Researcher: The target is a DUF982 domain-containing protein from a Mesorhizobium species, possibly just one domain of that protein.

Its sequence is: MSELILPTPMRIKPHGSDTIRDVATLRDASEILIDWRQAKRGPFYQAAREKVEAALETQRGAAEAQEAFAALCSHAGVLVR

The binder is a nanobody that starts as: QVQLQESGGGLVQAGGSLRLSCAASGRTSSIYLMGWFRQAPGTEREFVAAIFWSDLRTYYADSVKGRFTISIDKAKNTVYLQMNSLKPEDTAVYYCAAFKRLYGFGLERYWGQGTQVTVSS

Co-folded model of the target and the binder:
């Protein structure tokens, strides 16, 4: 279960939302990816999805998965500082 | 602080091939991903292919899978896009992009000037 917790909690503000979402676990990230807009599923999305799914499956690589997810969020302009 | 120079574009008939190059110079030490995007007139710039620097994994848009191959020469800080079985729909300006990691989770994006690829039927 500790492998589900991200090394560094992060926050996002999805486009069109007036609320900030905390992302503290791989499941939080996975839920966000499930709802990711289809037209916005480029290389950052593909890498994030692969690494988050692999980390949930293997219970390893949470830091690498977070790095890919954070890069996606930064590229999309939804990462809250 | 990263300069990108594309080359290799041109005019080619459908079914033909081209190879694009993108040389990165300047402060390249924290490059996270390099890749190719393209833009046809009246459309938004769209993803084509990308390669991640740490693990060399590659990703492709569905429309080019099996036809295009991205590769890298790390010693030259250069990425290549081999484009085979070209179709008129591939006609666009192709832009090289580099993304650098910043402290925290930030990214800094750099674009080249673009190179025209025209595929005639």
């Amino acid at each position: 279960m500790s492998e589900l917790i991200l090394p560094t909690p992060m926050r996002i503000k999805p486009h069109g939302s007036d609320t900030i979402r905390d992302v503290a676990t791989l499941r939080d990230a996975s839920e966000i990816l499930i709802d990711w807009r289809q037209a916005k599923r480029g290389p950052f999305y593909q890498a994030a999805r692969e690494k988050v799914e692999a980390a949930l499956e293997t219970q390893r690589g949470a830091a690498e998965a977070q790095e890919a997810f954070a890069a996606l969020c930064s590229h999309a302009g939804v990462l809250v500082r | 602080q990263v300069q990108l120079q594309e080359s290799g574009g041109g005019l080619v008939q459908a079914g033909g091939s081209l190879r694009l190059s993108c040389a990165a110079s300047g402060r390249t030490s924290s490059i996270y991903l390099m890749g190719w995007f393209r833009q046809a007139p009246g459309t938004e710039r769209e993803f084509v292919a990308a390669i991640f620097w740490s693990d060399l994994r590659t990703y492709y848009a569905d429309s080019v899978k099996g036809r295009f191959t991205i590769s890298i020469d790390k010693a030259k800080n250069t990425v290549y896009l081999q484009m085979n079985s070209l179709k008129p729909e591939d006609t666009a300006v192709y832009y090289c992009a580099a993304f650098k990691r910043l402290y925290g989770f930030g990214l800094e994006r750099y674009w080249g000037q673009g190179t025209q690829v025209t595929v005639s039927s």

Where does it sit?

Modeller: On a mostly helical site. Target Pro43, Phe44, Ala47, Ala70 and Ala71 offer nonpolar surface, while target Glu50, Lys51 and Glu67 form salt bridges with binder Arg57, Asp55 and Arg101, respectively. Numbering is sequential along each chain and follows no antibody scheme. Every structure and binding outcome here is computed rather than measured.

Researcher: What does p.Tyr103Pro do? That tyrosine, in the binder's CDR3 loop, has no consistent contact with the target.

Modeller: The modelled interface improves, and this becomes the working design. Proline makes no lasting contact either, so contacts don't explain the gain. Its restricted backbone may steady the loop.

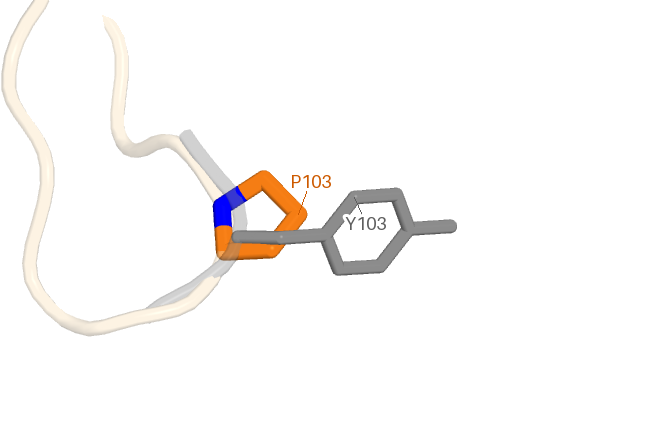
Close-up of p.Tyr103Pro, with the old side chain gray and the new orange; target residues, blue elsewhere, are too distant to be drawn. Here and below, any dashes link polar atoms that lie close in one sampled model; the description keeps to bonds found in a majority of the models.

Researcher: Next door, Gly104 only grazes target Leu79. How does p.Gly104Lys fare?

Modeller: It is predicted to be neutral, so glycine stays. The lysine lies near target Arg81, another positive charge, and apparently finds nothing useful to pair with.

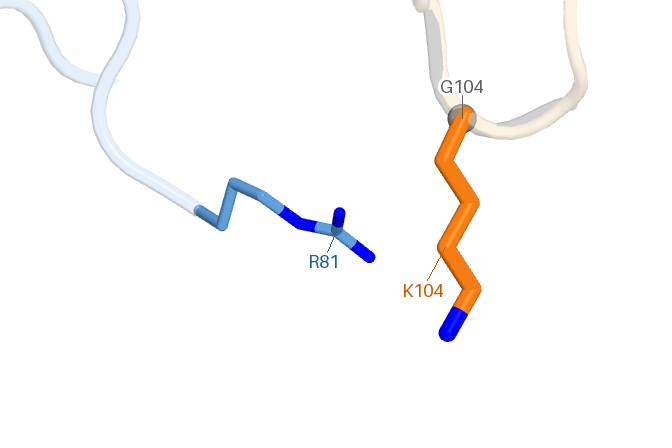
The mutation p.Gly104Lys beside target Arg81.

Researcher: Phe105 in CDR3 rests against target Thr8, Gln66 and Ala70. What about p.Phe105Tyr?

Modeller: The modelled interface is essentially unchanged, and the working design keeps phenylalanine. Tyrosine contacts target Gln66, Glu67 and Ala70, suggesting that either ring serves and the hydroxyl adds little.

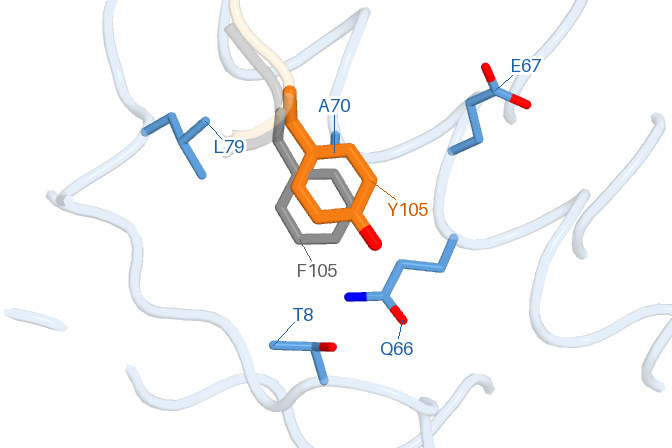
The mutation p.Phe105Tyr with target Thr8, Gln66, Glu67, Ala70 and Leu79.

Researcher: Leu107, also in CDR3, lies against target Phe44, Ser74 and His75, and its backbone hydrogen-bonds to that serine. What happens with p.Leu107Asn?

Modeller: That is predicted to be strongly deleterious and is dropped. The nanobody can no longer be placed reliably. Asparagine is close to leucine in size but polar, so it probably suits the surface around target Phe44 poorly.

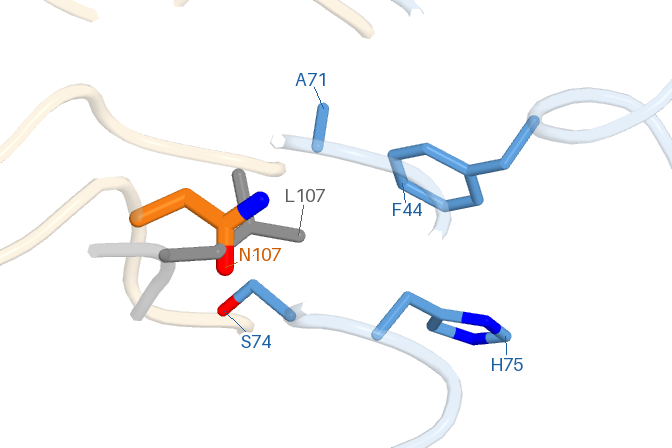
The mutation p.Leu107Asn, overlaid on the earlier pose, with target Phe44, Ala71, Ser74 and His75.

Researcher: In CDR2, Tyr59 covers target Pro43, Gln46, Ala47 and Glu50, with a hydrogen bond to the glutamate. How does p.Tyr59Thr compare?

Modeller: The modelled interface deteriorates, so tyrosine stays. Threonine touches target Pro43 and hydrogen-bonds to Gln46, but misses Ala47 and Glu50. Binder Arg101 gains packing against target Glu67, and binder Asp55 is no longer near the like charge of target Glu64, yet the lost reach seems to matter more.

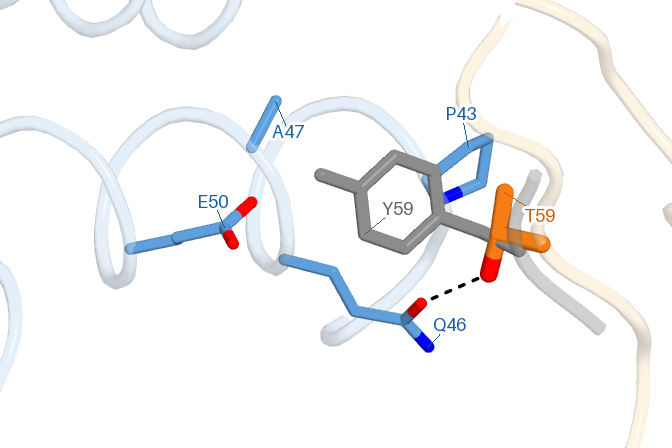
The mutation p.Tyr59Thr with target Pro43, Gln46, Ala47 and Glu50.

Researcher: Back in CDR3, Gly106 just brushes target Ser74. What does p.Gly106Gln do?

Modeller: It is predicted to be beneficial and joins Pro103 in the working design. Glutamine hydrogen-bonds to the backbone of target Arg81. Binder Phe105 also picks up target Glu67, while binder Leu107 loses target His75. The gain plausibly comes from a polar side chain reaching a partner that glycine cannot.

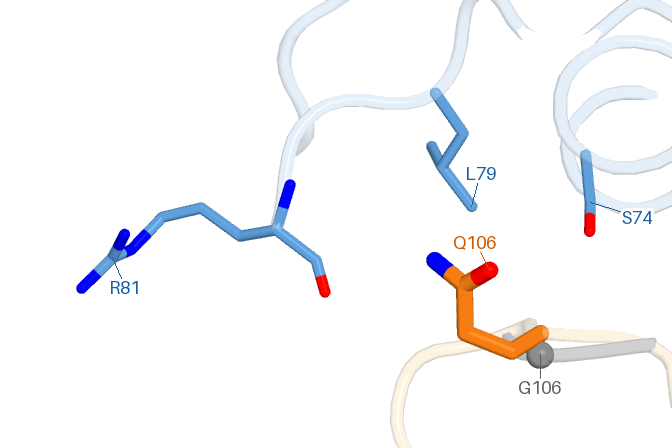
The mutation p.Gly106Gln with target Ser74, Leu79 and Arg81.

Researcher: Tyr32 in CDR1 sits against target Phe44, Glu67 and Ala71. What follows from p.Tyr32Arg?

Modeller: The modelled interface deteriorates sharply, and the design is set aside. No dependable binding arrangement emerges. Arginine could in principle pair with the glutamate, but it likely cannot replace the ring's fit against the nonpolar residues.

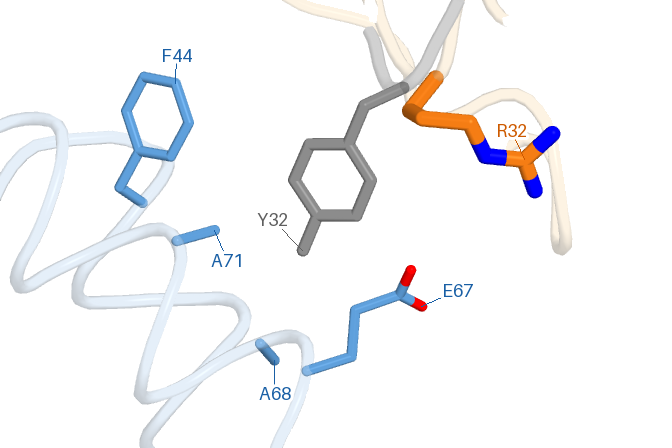
The mutation p.Tyr32Arg, overlaid on the earlier pose, with target Phe44, Glu67, Ala68 and Ala71.

Researcher: And p.Tyr59Gly, where the tyrosine still spans target Pro43, Gln46, Ala47 and Glu50?

Modeller: This is predicted to be deleterious and is not kept. Glycine only skims target Gln46. Binder Phe52 also loses target Pro43, and binder Phe105 loses target Glu67. As with threonine, a smaller residue seems unable to cover this stretch of helix.

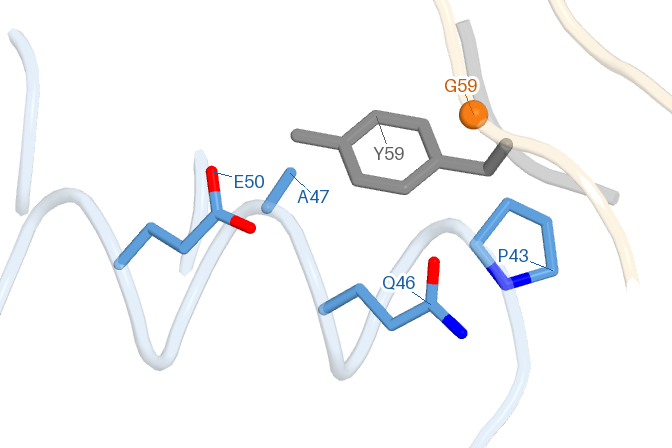
The mutation p.Tyr59Gly with target Pro43, Gln46, Ala47 and Glu50.

Researcher: What about p.Tyr32Thr, putting a small, uncharged residue where the ring meets target Phe44, Glu67 and Ala71?

Modeller: It is predicted to be highly deleterious, so Tyr32 remains. The nanobody's placement becomes uncertain, leaving no contacts to interpret. With both a long and a short replacement faring badly, the broad aromatic face is probably what counts.

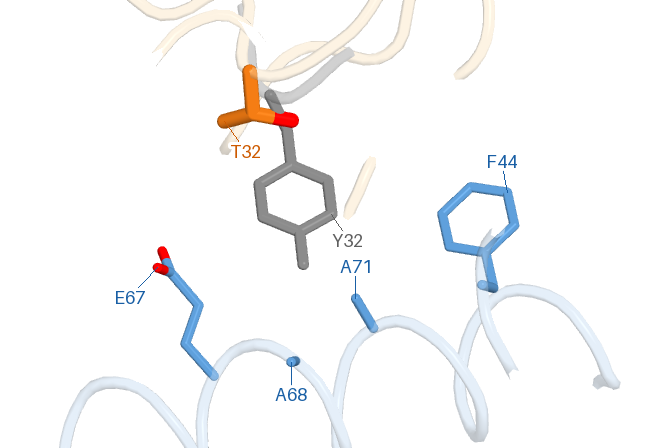
The mutation p.Tyr32Thr, overlaid on the earlier pose, with target Phe44, Glu67, Ala68 and Ala71.

Researcher: Phe52 in CDR2 leans on target Pro43 and Ala47. How does p.Phe52Leu turn out?

Modeller: The modelled interface improves greatly, and Leu52 enters the working design alongside Pro103 and Gln106. Leucine itself makes only glancing contact with target Ala47 and Lys51. In the binder's framework, however, Phe47 now meets target Gly42, and the backbone of Tyr60 hydrogen-bonds to target Gln46. Less bulk may let the neighbouring framework settle closer.

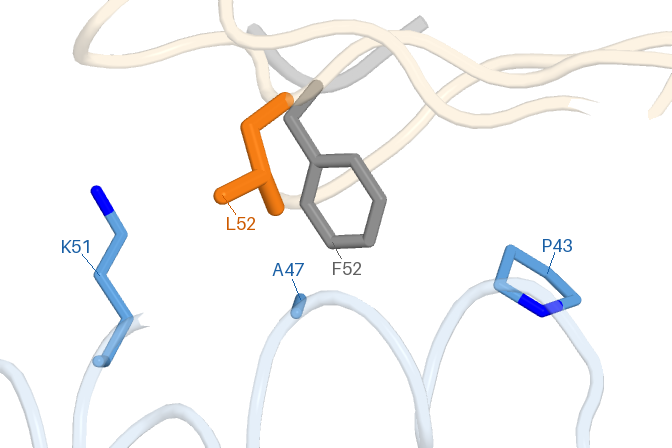
The mutation p.Phe52Leu with target Pro43, Ala47 and Lys51.

Researcher: Binder Leu107 now contacts target Phe44 and Ala71, keeping its backbone bond to Ser74. What does p.Leu107Asp give?

Modeller: A design whose modelled interface deteriorates severely, so leucine stays. There is no trustworthy pose to inspect, but burying a charge against those nonpolar residues would likely be costly.

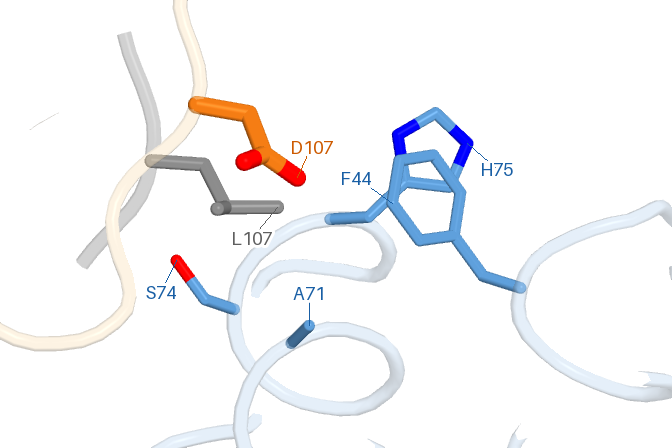
The mutation p.Leu107Asp, overlaid on the earlier pose, with target Phe44, Ala71, Ser74 and His75.

Researcher: Binder Phe105 currently reaches target Thr8, Gln66, Glu67 and Ala70. What about p.Phe105Val?

Modeller: That mutation is predicted to be strongly deleterious and is discarded. Of those partners, valine retains only Ala70. A backbone hydrogen bond to target Ser74 and new packing of binder Arg57 against target Glu50 don't compensate. Since tyrosine is tolerated, the position seems to need a ring's reach as well as nonpolar character.

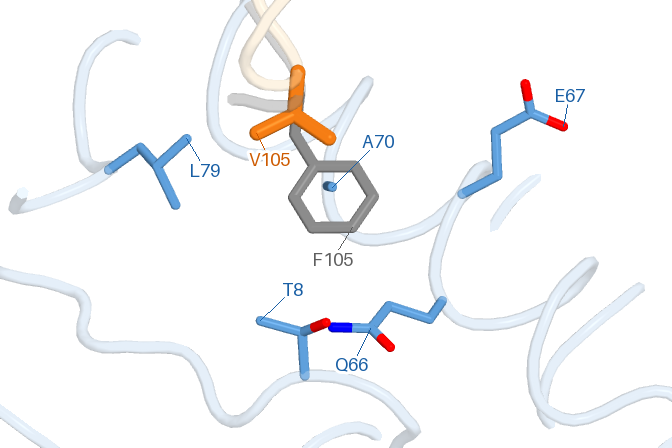
The mutation p.Phe105Val with target Thr8, Gln66, Glu67, Ala70 and Leu79.

Researcher: Phe99 in CDR3 nestles against target Phe44 and His75. What is the effect of p.Phe99Tyr?

Modeller: It is predicted to be neutral, leaving the working design as it is. Tyrosine keeps the same partners, so the shared ring presumably does the work.

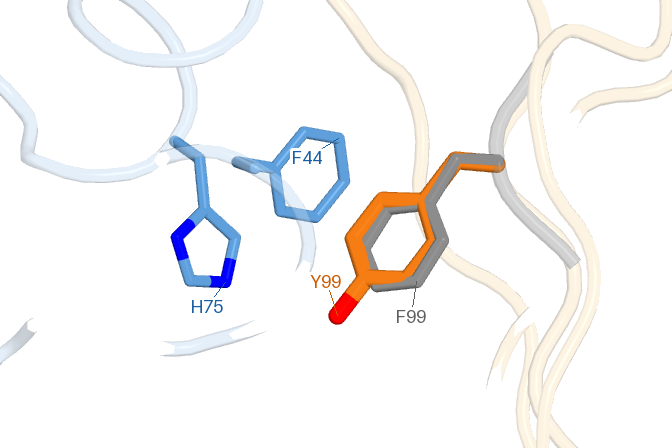
The mutation p.Phe99Tyr with target Phe44 and His75.

Researcher: Asp55 in CDR2 forms a salt bridge with target Lys51 but also lies near target Glu64. How does the charge reversal p.Asp55Arg fare?

Modeller: The modelled interface deteriorates by a wide margin, and aspartate is retained. Arginine pairs with target Glu64, but the Lys51 bridge disappears and binder Tyr59 loses its packing against target Glu50. The original pairing appears more valuable, and the longer side chain may disturb its neighbours.

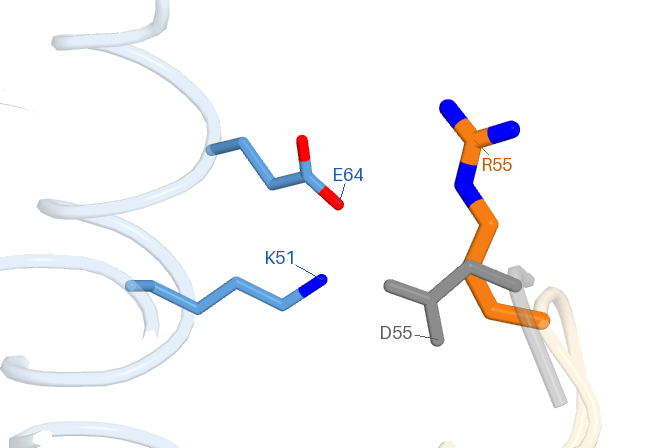
The mutation p.Asp55Arg with target Lys51 and Glu64.

Researcher: And p.Phe99Thr, at the ring that meets target Phe44 and His75?

Modeller: Threonine is predicted to be highly deleterious there and is not adopted. It keeps target Phe44 but loses His75. Binder Leu107 gains packing against target Ser74 and His75, while its backbone bond to that serine passes to binder Phe105. This suggests that a ring both fills the space and holds CDR3 in position.

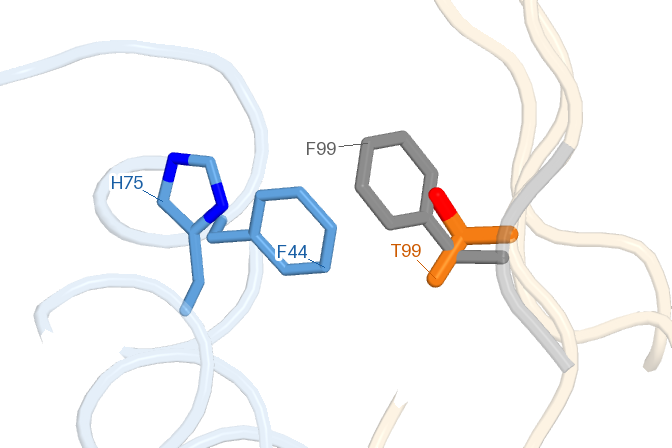
The mutation p.Phe99Thr with target Phe44 and His75.

Researcher: How does p.Leu107Asn behave now that the binder carries Leu52 and Gln106? Leu107 touches target Phe44 and Ala71, with its backbone bonded to Ser74.

Modeller: Once again the modelled interface deteriorates sharply, with no reliable placement, and leucine is kept. Together with the aspartate result, this points to a need for a nonpolar side chain here.

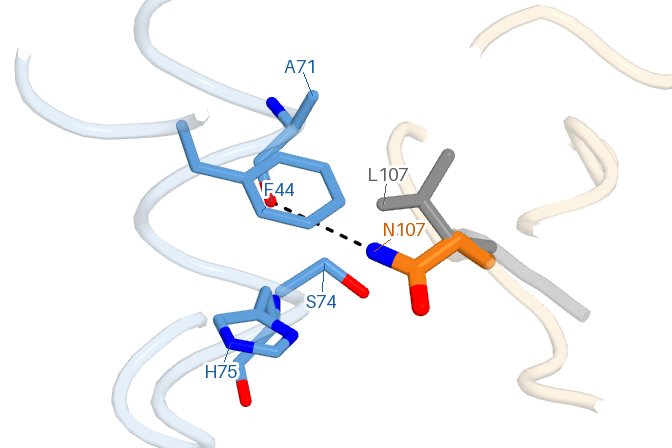
The mutation p.Leu107Asn with target Phe44, Ala71, Ser74 and His75.

Researcher: Which design is best overall?

Modeller: The one carrying p.Phe52Leu/p.Tyr103Pro/p.Gly106Gln. Its modelled interface improves greatly over the start and is predicted with confidence. In this model, binder Gln106 hydrogen-bonds to target Ser74 instead of Arg81, so its partner isn't fixed.

Its sequence is: QVQLQESGGGLVQAGGSLRLSCAASGRTSSIYLMGWFRQAPGTEREFVAAILWSDLRTYYADSVKGRFTISIDKAKNTVYLQMNSLKPEDTAVYYCAAFKRLPGFQLERYWGQGTQVTVSS

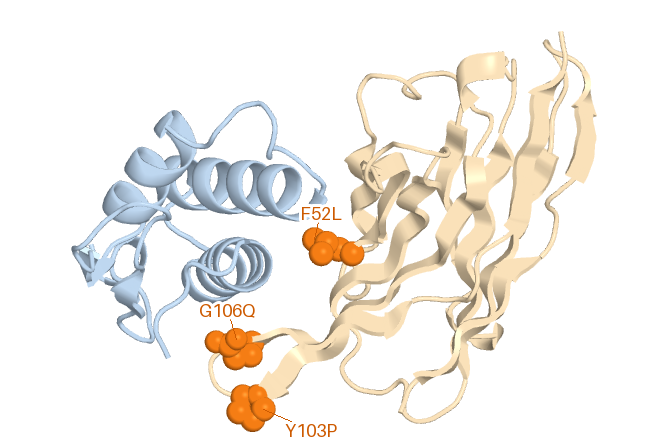
The whole final complex, with the target pale blue, the binder pale orange and the side chains changed by p.Phe52Leu/p.Tyr103Pro/p.Gly106Gln as orange spheres.

Researcher: So what does this target want from a binder?

Modeller: The predictions favor aromatic and nonpolar cover around target Phe44, supplied by binder Tyr32, Leu107 and a ring at position 99. They also favor a ring at binder position 105, over target Gln66 and Ala70. Phenylalanine or tyrosine serves at both 99 and 105. In CDR2, they favor Tyr59 reaching target Glu50 and Asp55 paired with target Lys51. Binder Arg57 and Arg101 keep their salt bridges, though no mutation tests them.

Around that core, the models prefer leucine to phenylalanine at binder position 52, proline at 103 and a hydrogen-bonding glutamine at 106. They disfavor polar or charged replacements for Leu107, arginine at 32 or 55, and small residues in place of the rings at 32, 59, 99 and 105.